The target was the transcription antitermination protein NusB from Ignavibacteriota.

Target sequence: MITIGRQKSKRRIIREKVLQVLYAYYFKSEGIDHLFNTVFEDVKKGPDRDFGRSLVDKVIINWKRYDLDLETNVQNWVIERIAILDLIIIKMGMAEINEFPEIPPKVTINECIEIAKEFSTDESGKFVNGILDRYHGDLRKSDKLNKSGLGKIDKPAKGSHG

Starting nanobody, numbered sequentially along its chain: EVQLVESGGGLVQPGGSLRLSCTTSTSLEDINSMGWYRQAPGKQRELVASISRVGSTNYADSMKGRFTISRDNARNTVFLEMNNLTTEDTAVYYCNAFLLDNSEYLERYWGQGTQVTVSS

Predicted starting complex, target first:
């Protein structure tokens, strides 16, 4: 990878590995434990590895729920096809917003946008942004956003990480 | 691959009503989202209403209260009931569907469209 500007945070790298695990799992090539251990073999035991595992598990457990949540808003977009890769990134964002009280939603959304731009397209980044920003707003309006501590910060900080 | 066939369009006077139908070649329970769009001459295609697999509906602000989207799984048909029509509702109305047709993409499919004309 050619790094321009600044290095990726450790949590960005973990999110990218989570995407790799989930994408491979979607195609059912191997069991989830094996996929996780293979992709995460260079990540030491500790909070970063625990974050990665929890995110994988939360996306899988809530897969159908996030499908339905996504389907509520997809018709608001003039787009003819959506890559499953983009859908997985969106589900990672939804899982972080719903299941990780300590992570600010704006940090999550920014991470998902940047991952989409790198692994998919710039257009994917705009789509991911639109879906997750609206989703976050809907949860706020219906008082379903369960954030604590640093997770209550309502704006992305420069260079923020989750 | 899904095929969508609209019907029910036609000529109607202002204040009148129409019901559009969209019949699908695939079970509605296998379609992730259904929608009605319209396109008037010289304008962009715009969302009118949508309905999810579980019956959650969404309406463009200007159509709320006048238009109702519904689904009949037994007949593989989605309806758009349009009331209190005005000349501003004149457009070609399109049914569409999003469904996972292959393992890599959620794809949108369109019907041919049905003309609705509101004039005195």

All structures and changes in binding described here were predicted, not measured.

The first candidate put tryptophan in place of Asn96 in the binder's CDR3 and was computed to be strongly unfavorable. Asn96 had hydrogen-bonded to target Gln75, and the new complex could not be modelled reliably. The indole was probably too bulky for this small polar site.

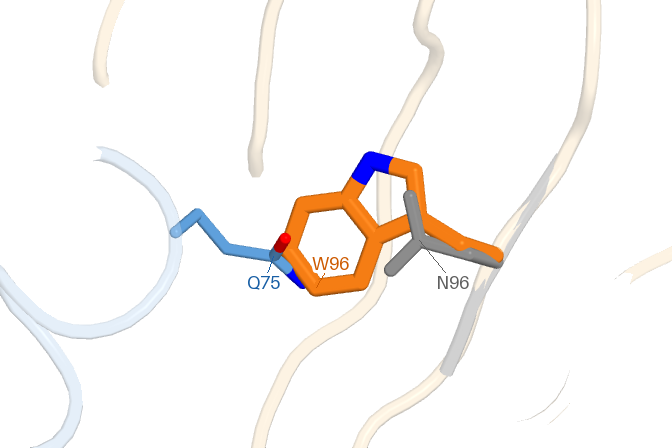
Tryptophan (orange) in place of Asn96 (gray), overlaid on the earlier pose beside target Gln75 (blue). The close-ups each come from a single predicted structure, whose polar contacts are dashed; the description keeps to bonds found in a majority of the models.

Tryptophan in place of Phe98, with glycine in place of Glu104, was predicted to diminish binding greatly. Phe98 had rested against target Val74, Gln75 and Ile82, while Glu104 had touched target Phe27 and paired backbones with Ile84. No dependable pose emerged, and the effect of a larger ring could not be separated from that of a looser backbone.

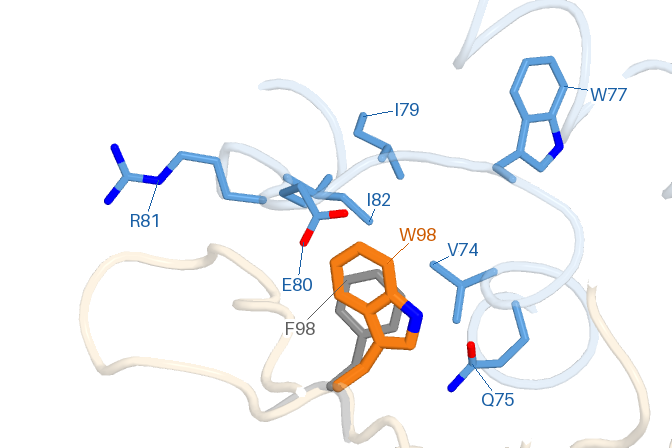
Tryptophan in place of Phe98, overlaid near target Val74, Gln75 and Ile82.

Tyrosine in place of Val54, with lysine in place of Arg108, was inferior by the score. Tyrosine kept valine's contact with target Leu68. Lysine still held target Glu80 but lost arginine's hydrogen bonds to Gln75 and the backbones of Trp77 and Ile79, plausibly because one amine cannot span as many acceptors as a guanidinium. Contacts also moved elsewhere, and neither change was isolated.

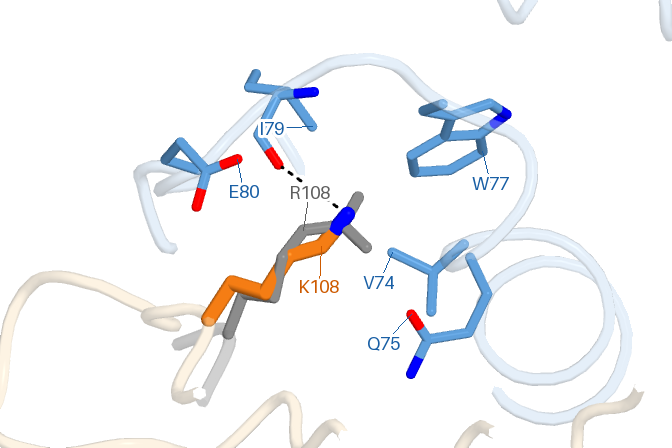
Lysine in place of Arg108, with target Gln75, Trp77, Ile79 and Glu80.

Asparagine in place of Leu106 had a large negative predicted effect. Leucine had lain against target Ile82 and shared a backbone hydrogen bond with it. With asparagine the binder's placement became uncertain, suggesting that this greasy surface needed a nonpolar partner.

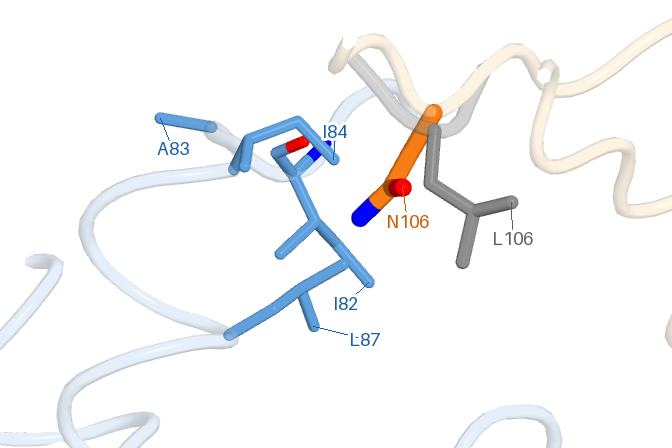
Asparagine in place of Leu106, overlaid near target Ile82 and Ile84.

Tyrosine in place of Ser103 was far inferior by the score. Serine had bonded to target Tyr26 through its backbone, and the candidate had no trustworthy pose. A large ring may have disturbed the loop shape behind that bond.

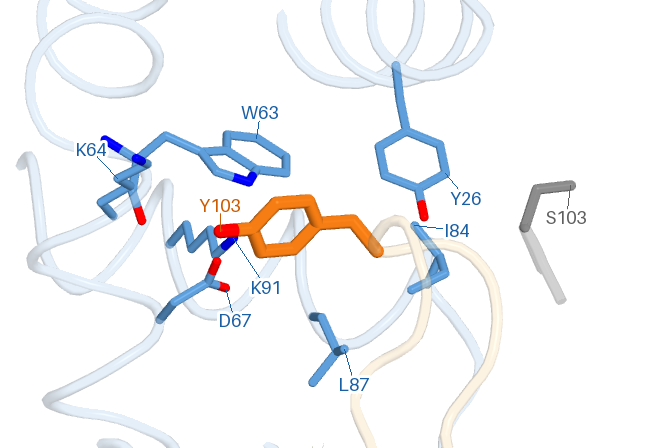
Tyrosine in place of Ser103, overlaid near target Tyr26, Ile84 and Leu87.

Arginine in place of Asn32, with glycine in place of Ser103, was computed to be highly unfavorable. The original residues had hydrogen-bonded to target Glu71 and Tyr26, respectively. Arginine might have been expected to suit a glutamate, but the complex was too uncertain to show which change did the harm.

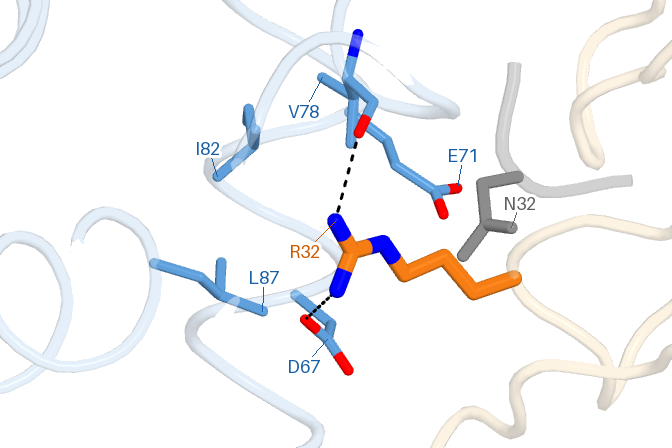
Arginine in place of Asn32, with target Asp67 and Glu71.

Phenylalanine in place of Ser103 was predicted to diminish binding sharply. As with tyrosine, no reliable pose remained in which to trace the backbone bond to target Tyr26. This pointed to aromatic bulk, rather than tyrosine's hydroxyl, as the likely problem.

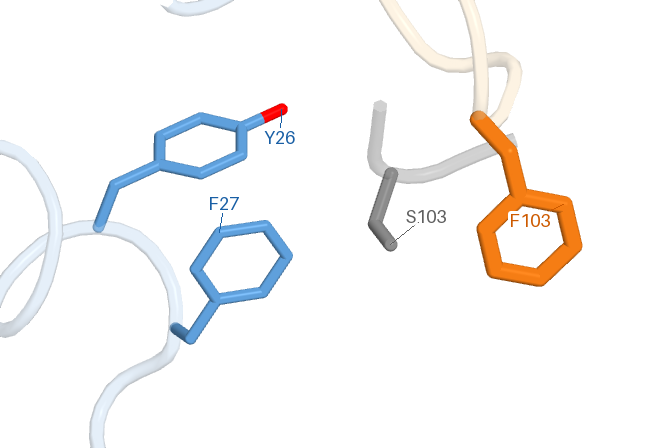
Phenylalanine in place of Ser103, overlaid near target Tyr26 and Phe27.

With asparagine in place of Arg53 in CDR2, the predicted effect was strongly negative. Arginine had formed a salt bridge with target Glu71, which a short, neutral amide could not reproduce. That loss may explain why the binder had no settled position.

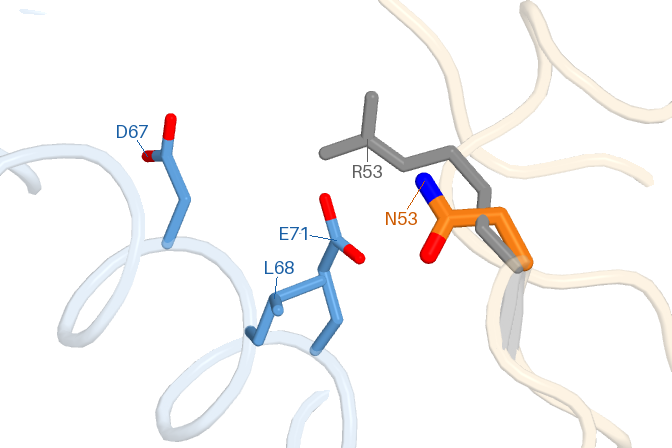
Asparagine in place of Arg53, overlaid near target Asp67, Leu68 and Glu71.

Aspartate in place of Val54, with tryptophan in place of Phe98, was predicted to boost binding greatly, and this candidate replaced the start as the working design. The pose shifted. Trp98 lay along target Ile79, Glu80, Arg81 and Ile82, where its broad ring presumably buried more surface. Position 54 left target Leu68 and only grazed Lys64, whose backbone gained a hydrogen bond from binder Asn58. Binder Asn32 and Ser33 lost their bonds to target Glu71 and Gln75. The same tryptophan had fared badly alongside Gly104, so the accompanying change evidently mattered, and neither change here could take sole credit.

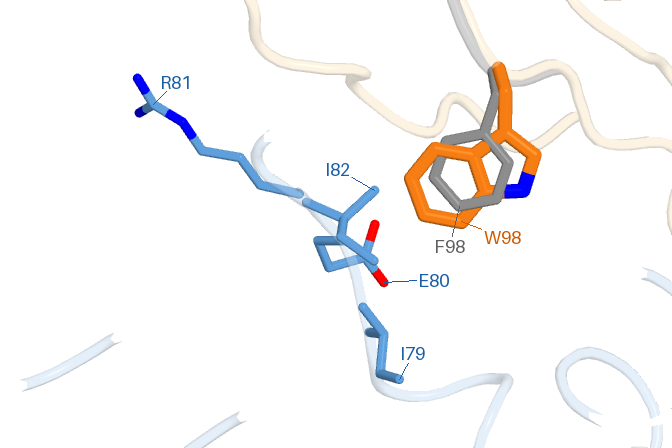
Tryptophan in place of Phe98 beside target Ile79 through Ile82, with the old binder laid onto the new pose.

Histidine in place of Glu104, with threonine in place of Leu106, was far inferior by the score. The old residues had paired backbones with target Ile84 and Ile82, and leucine had nestled against both. No credible complex was obtained. Threonine may have covered the isoleucines poorly, although histidine could also have contributed.

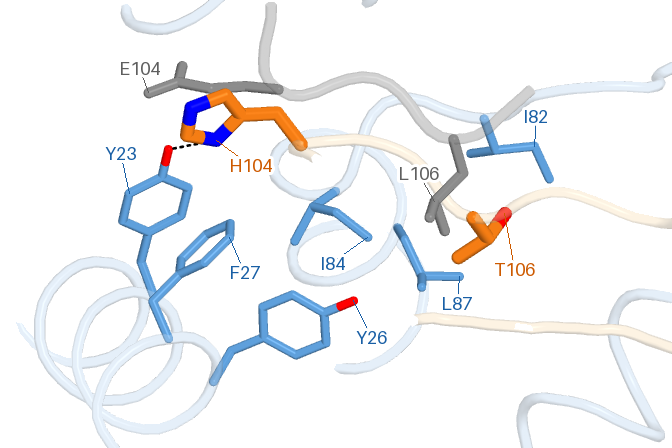
Histidine in place of Glu104 and threonine in place of Leu106, with target Phe27, Ile82 and Ile84.

Leucine in place of Ser56, with methionine in place of Leu106, was computed to be unfavorable. Position 56 still touched target Lys64, but binder Asn58 lost its bond to that residue's backbone. Methionine kept the backbone pairing with target Ile82 and the contact with Ile84, yet no longer packed against Ile82. A flexible nonpolar chain seemed to preserve the pose while fitting less closely, though either loss could have mattered.

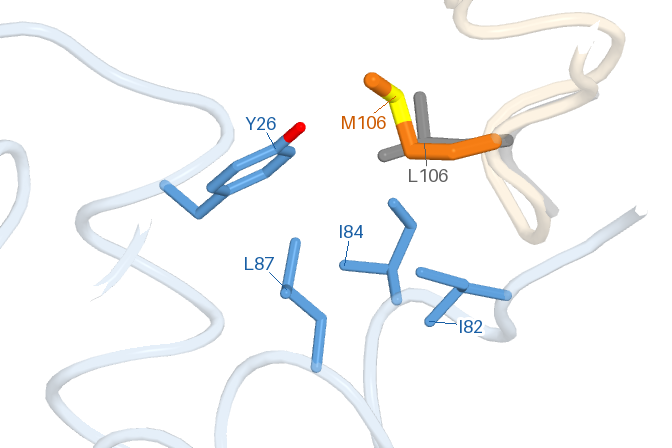
Methionine in place of Leu106, with target Ile82 and Ile84.

Aspartate in place of Tyr105, with tyrosine in place of Glu107, had a strongly negative predicted effect. Tyr105 had covered target Arg81 and Ala83, and Glu107 had formed a salt bridge with that arginine. The pose became unreliable, suggesting that the ring and the acid could not simply trade places.

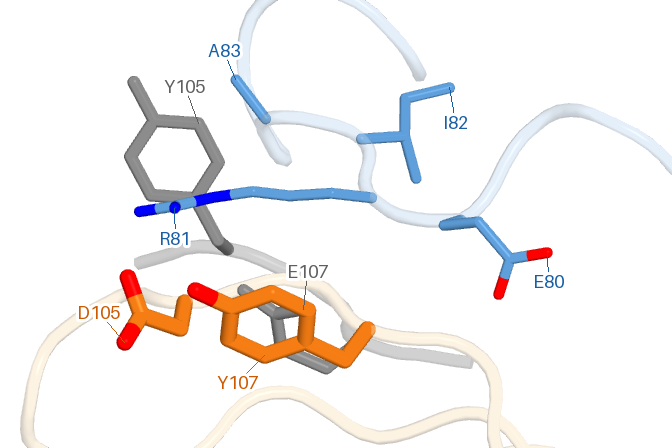
Aspartate in place of Tyr105 and tyrosine in place of Glu107, overlaid near target Arg81 and Ala83.

Serine in place of Glu29, with valine in place of Asn58, was computed to be roughly neutral and was not kept. Position 29 had no consistent target contact in either form. Valine stayed against target Leu68 but could not bond to the Lys64 backbone. New contacts from binder Asp101 to target Arg81 and binder Glu104 to target Phe27 may have compensated.

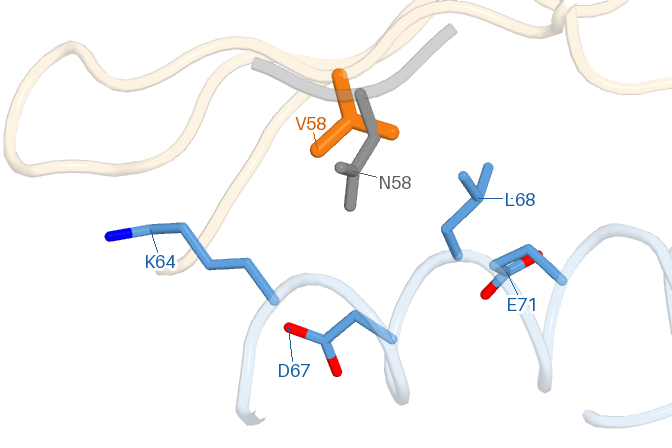
Valine in place of Asn58, with target Lys64 and Leu68.

Aspartate in place of Glu107 was superior by the score and entered the working design. The shorter acid retained both the packing and the salt bridge with target Arg81, and binder Asp101 now bridged to that arginine too. Shortening the side chain may have let both carboxylates gather around the positive charge.

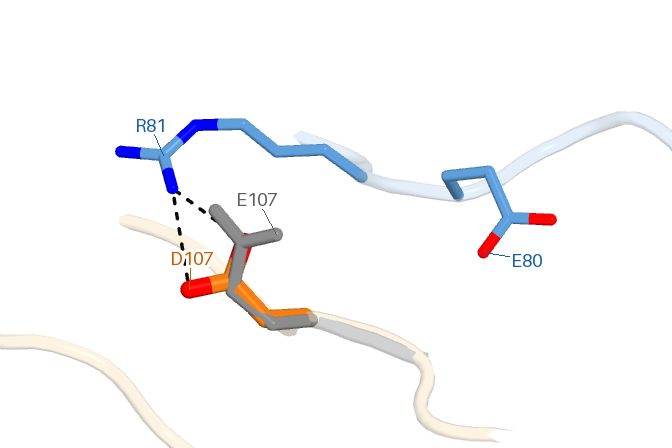
Aspartate in place of Glu107, with target Glu80 and Arg81.

Valine in place of Asn58, this time alone, was predicted to diminish binding. It touched target Lys64 and Leu68 but again gave up the backbone hydrogen bond. Binder Tyr37 and Gln44 also lost bonds to target Asn76 and Trp77, while binder Arg108 gained a salt bridge with target Glu71. The amide appeared useful, although the earlier neutral result suggested that its worth depended on the surrounding sequence.

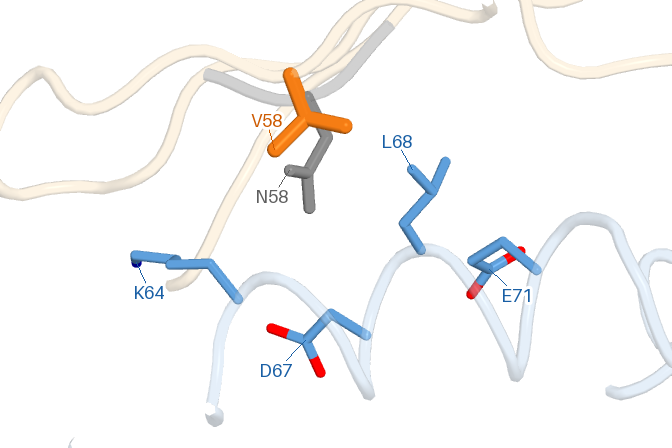
Valine in place of Asn58, with target Lys64, Leu68 and Glu71.

Tyrosine in place of Ser52, with aspartate in place of Asn102, had a positive predicted effect, and both were carried forward. Serine had made no lasting contact, whereas tyrosine leaned on target Lys64 and hydrogen-bonded to Asp67. Position 102 remained without a steady partner, but nearby binder Glu104 gained contact with target Tyr23. Tyrosine's reach offered the simplest explanation, although it was not tested alone.

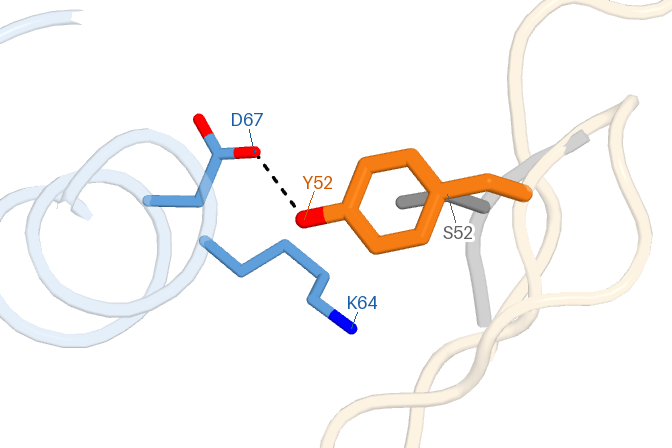
Tyrosine in place of Ser52, with target Lys64 and Asp67.

Threonine in place of Trp98, with glutamate in place of Leu106, was computed to be very unfavorable. Between them, the old side chains had covered target Ile79, Glu80, Ile82 and Ile84. The candidate could not be placed with confidence, perhaps because it both removed a broad ring and brought charge to a largely nonpolar patch.

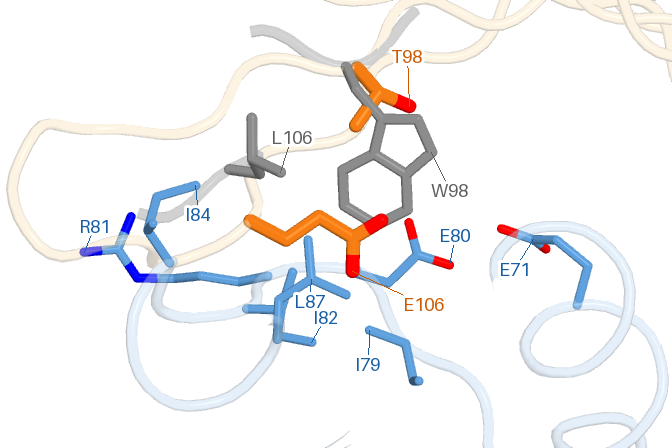
Threonine in place of Trp98 and glutamate in place of Leu106, overlaid near target Ile79, Ile82 and Ile84.

Tyrosine in place of Ser56, with glycine in place of Leu106, was predicted to diminish binding severely. Ser56 had only brushed target Lys64, while Leu106 had sat against target Ile82 and Ile84. No convincing pose resulted. Loss of leucine's packing was a likely cause, though the tyrosine could not be ruled out.

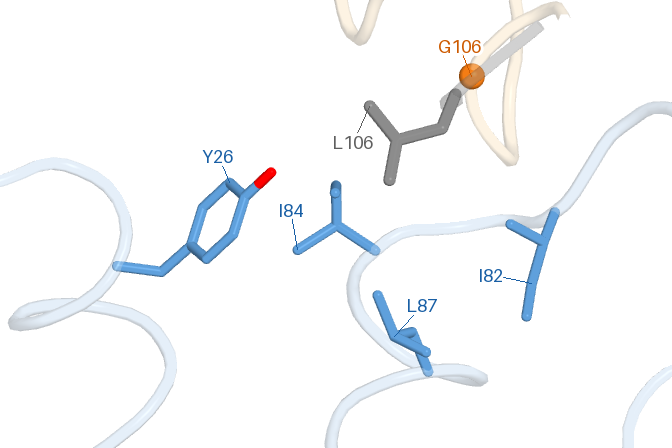
Glycine in place of Leu106, overlaid near target Ile82 and Ile84.

The best design carried Tyr52, Asp54, Trp98, Asp102 and Asp107. It was far superior to the start by the score, and its interface was predicted with confidence.

Final sequence: EVQLVESGGGLVQPGGSLRLSCTTSTSLEDINSMGWYRQAPGKQRELVASIYRDGSTNYADSMKGRFTISRDNARNTVFLEMNNLTTEDTAVYYCNAWLLDDSEYLDRYWGQGTQVTVSS

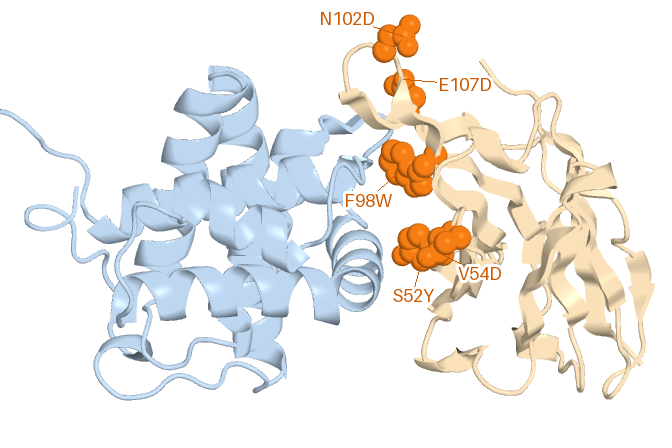
The final complex, with the target pale blue, the binder pale orange and the side chains that differ from the start as orange spheres.

Overall, the predictions favored a CDR3 whose residues 104, 106 and 108 paired backbones with target Ile84, Ile82 and Glu80. Around that pairing they favored nonpolar cover for the target's isoleucines from binder Trp98 and Leu106, and a ring at 105 with aspartates at 101 and 107 around target Arg81. Binder Arg108 reached both target Glu71 and the Ile79 backbone. On the target helix bearing Lys64, Asp67 and Leu68, the preferred side chains could both pack and hydrogen-bond, as binder Tyr52 and Asn58 did.

The predictions disfavored every candidate that replaced binder Leu106, especially with a polar residue or glycine, although most of these carried a second change. In the starting pose, they also disfavored aromatic bulk at binder positions 96 and 103 and a neutral amide in place of Arg53.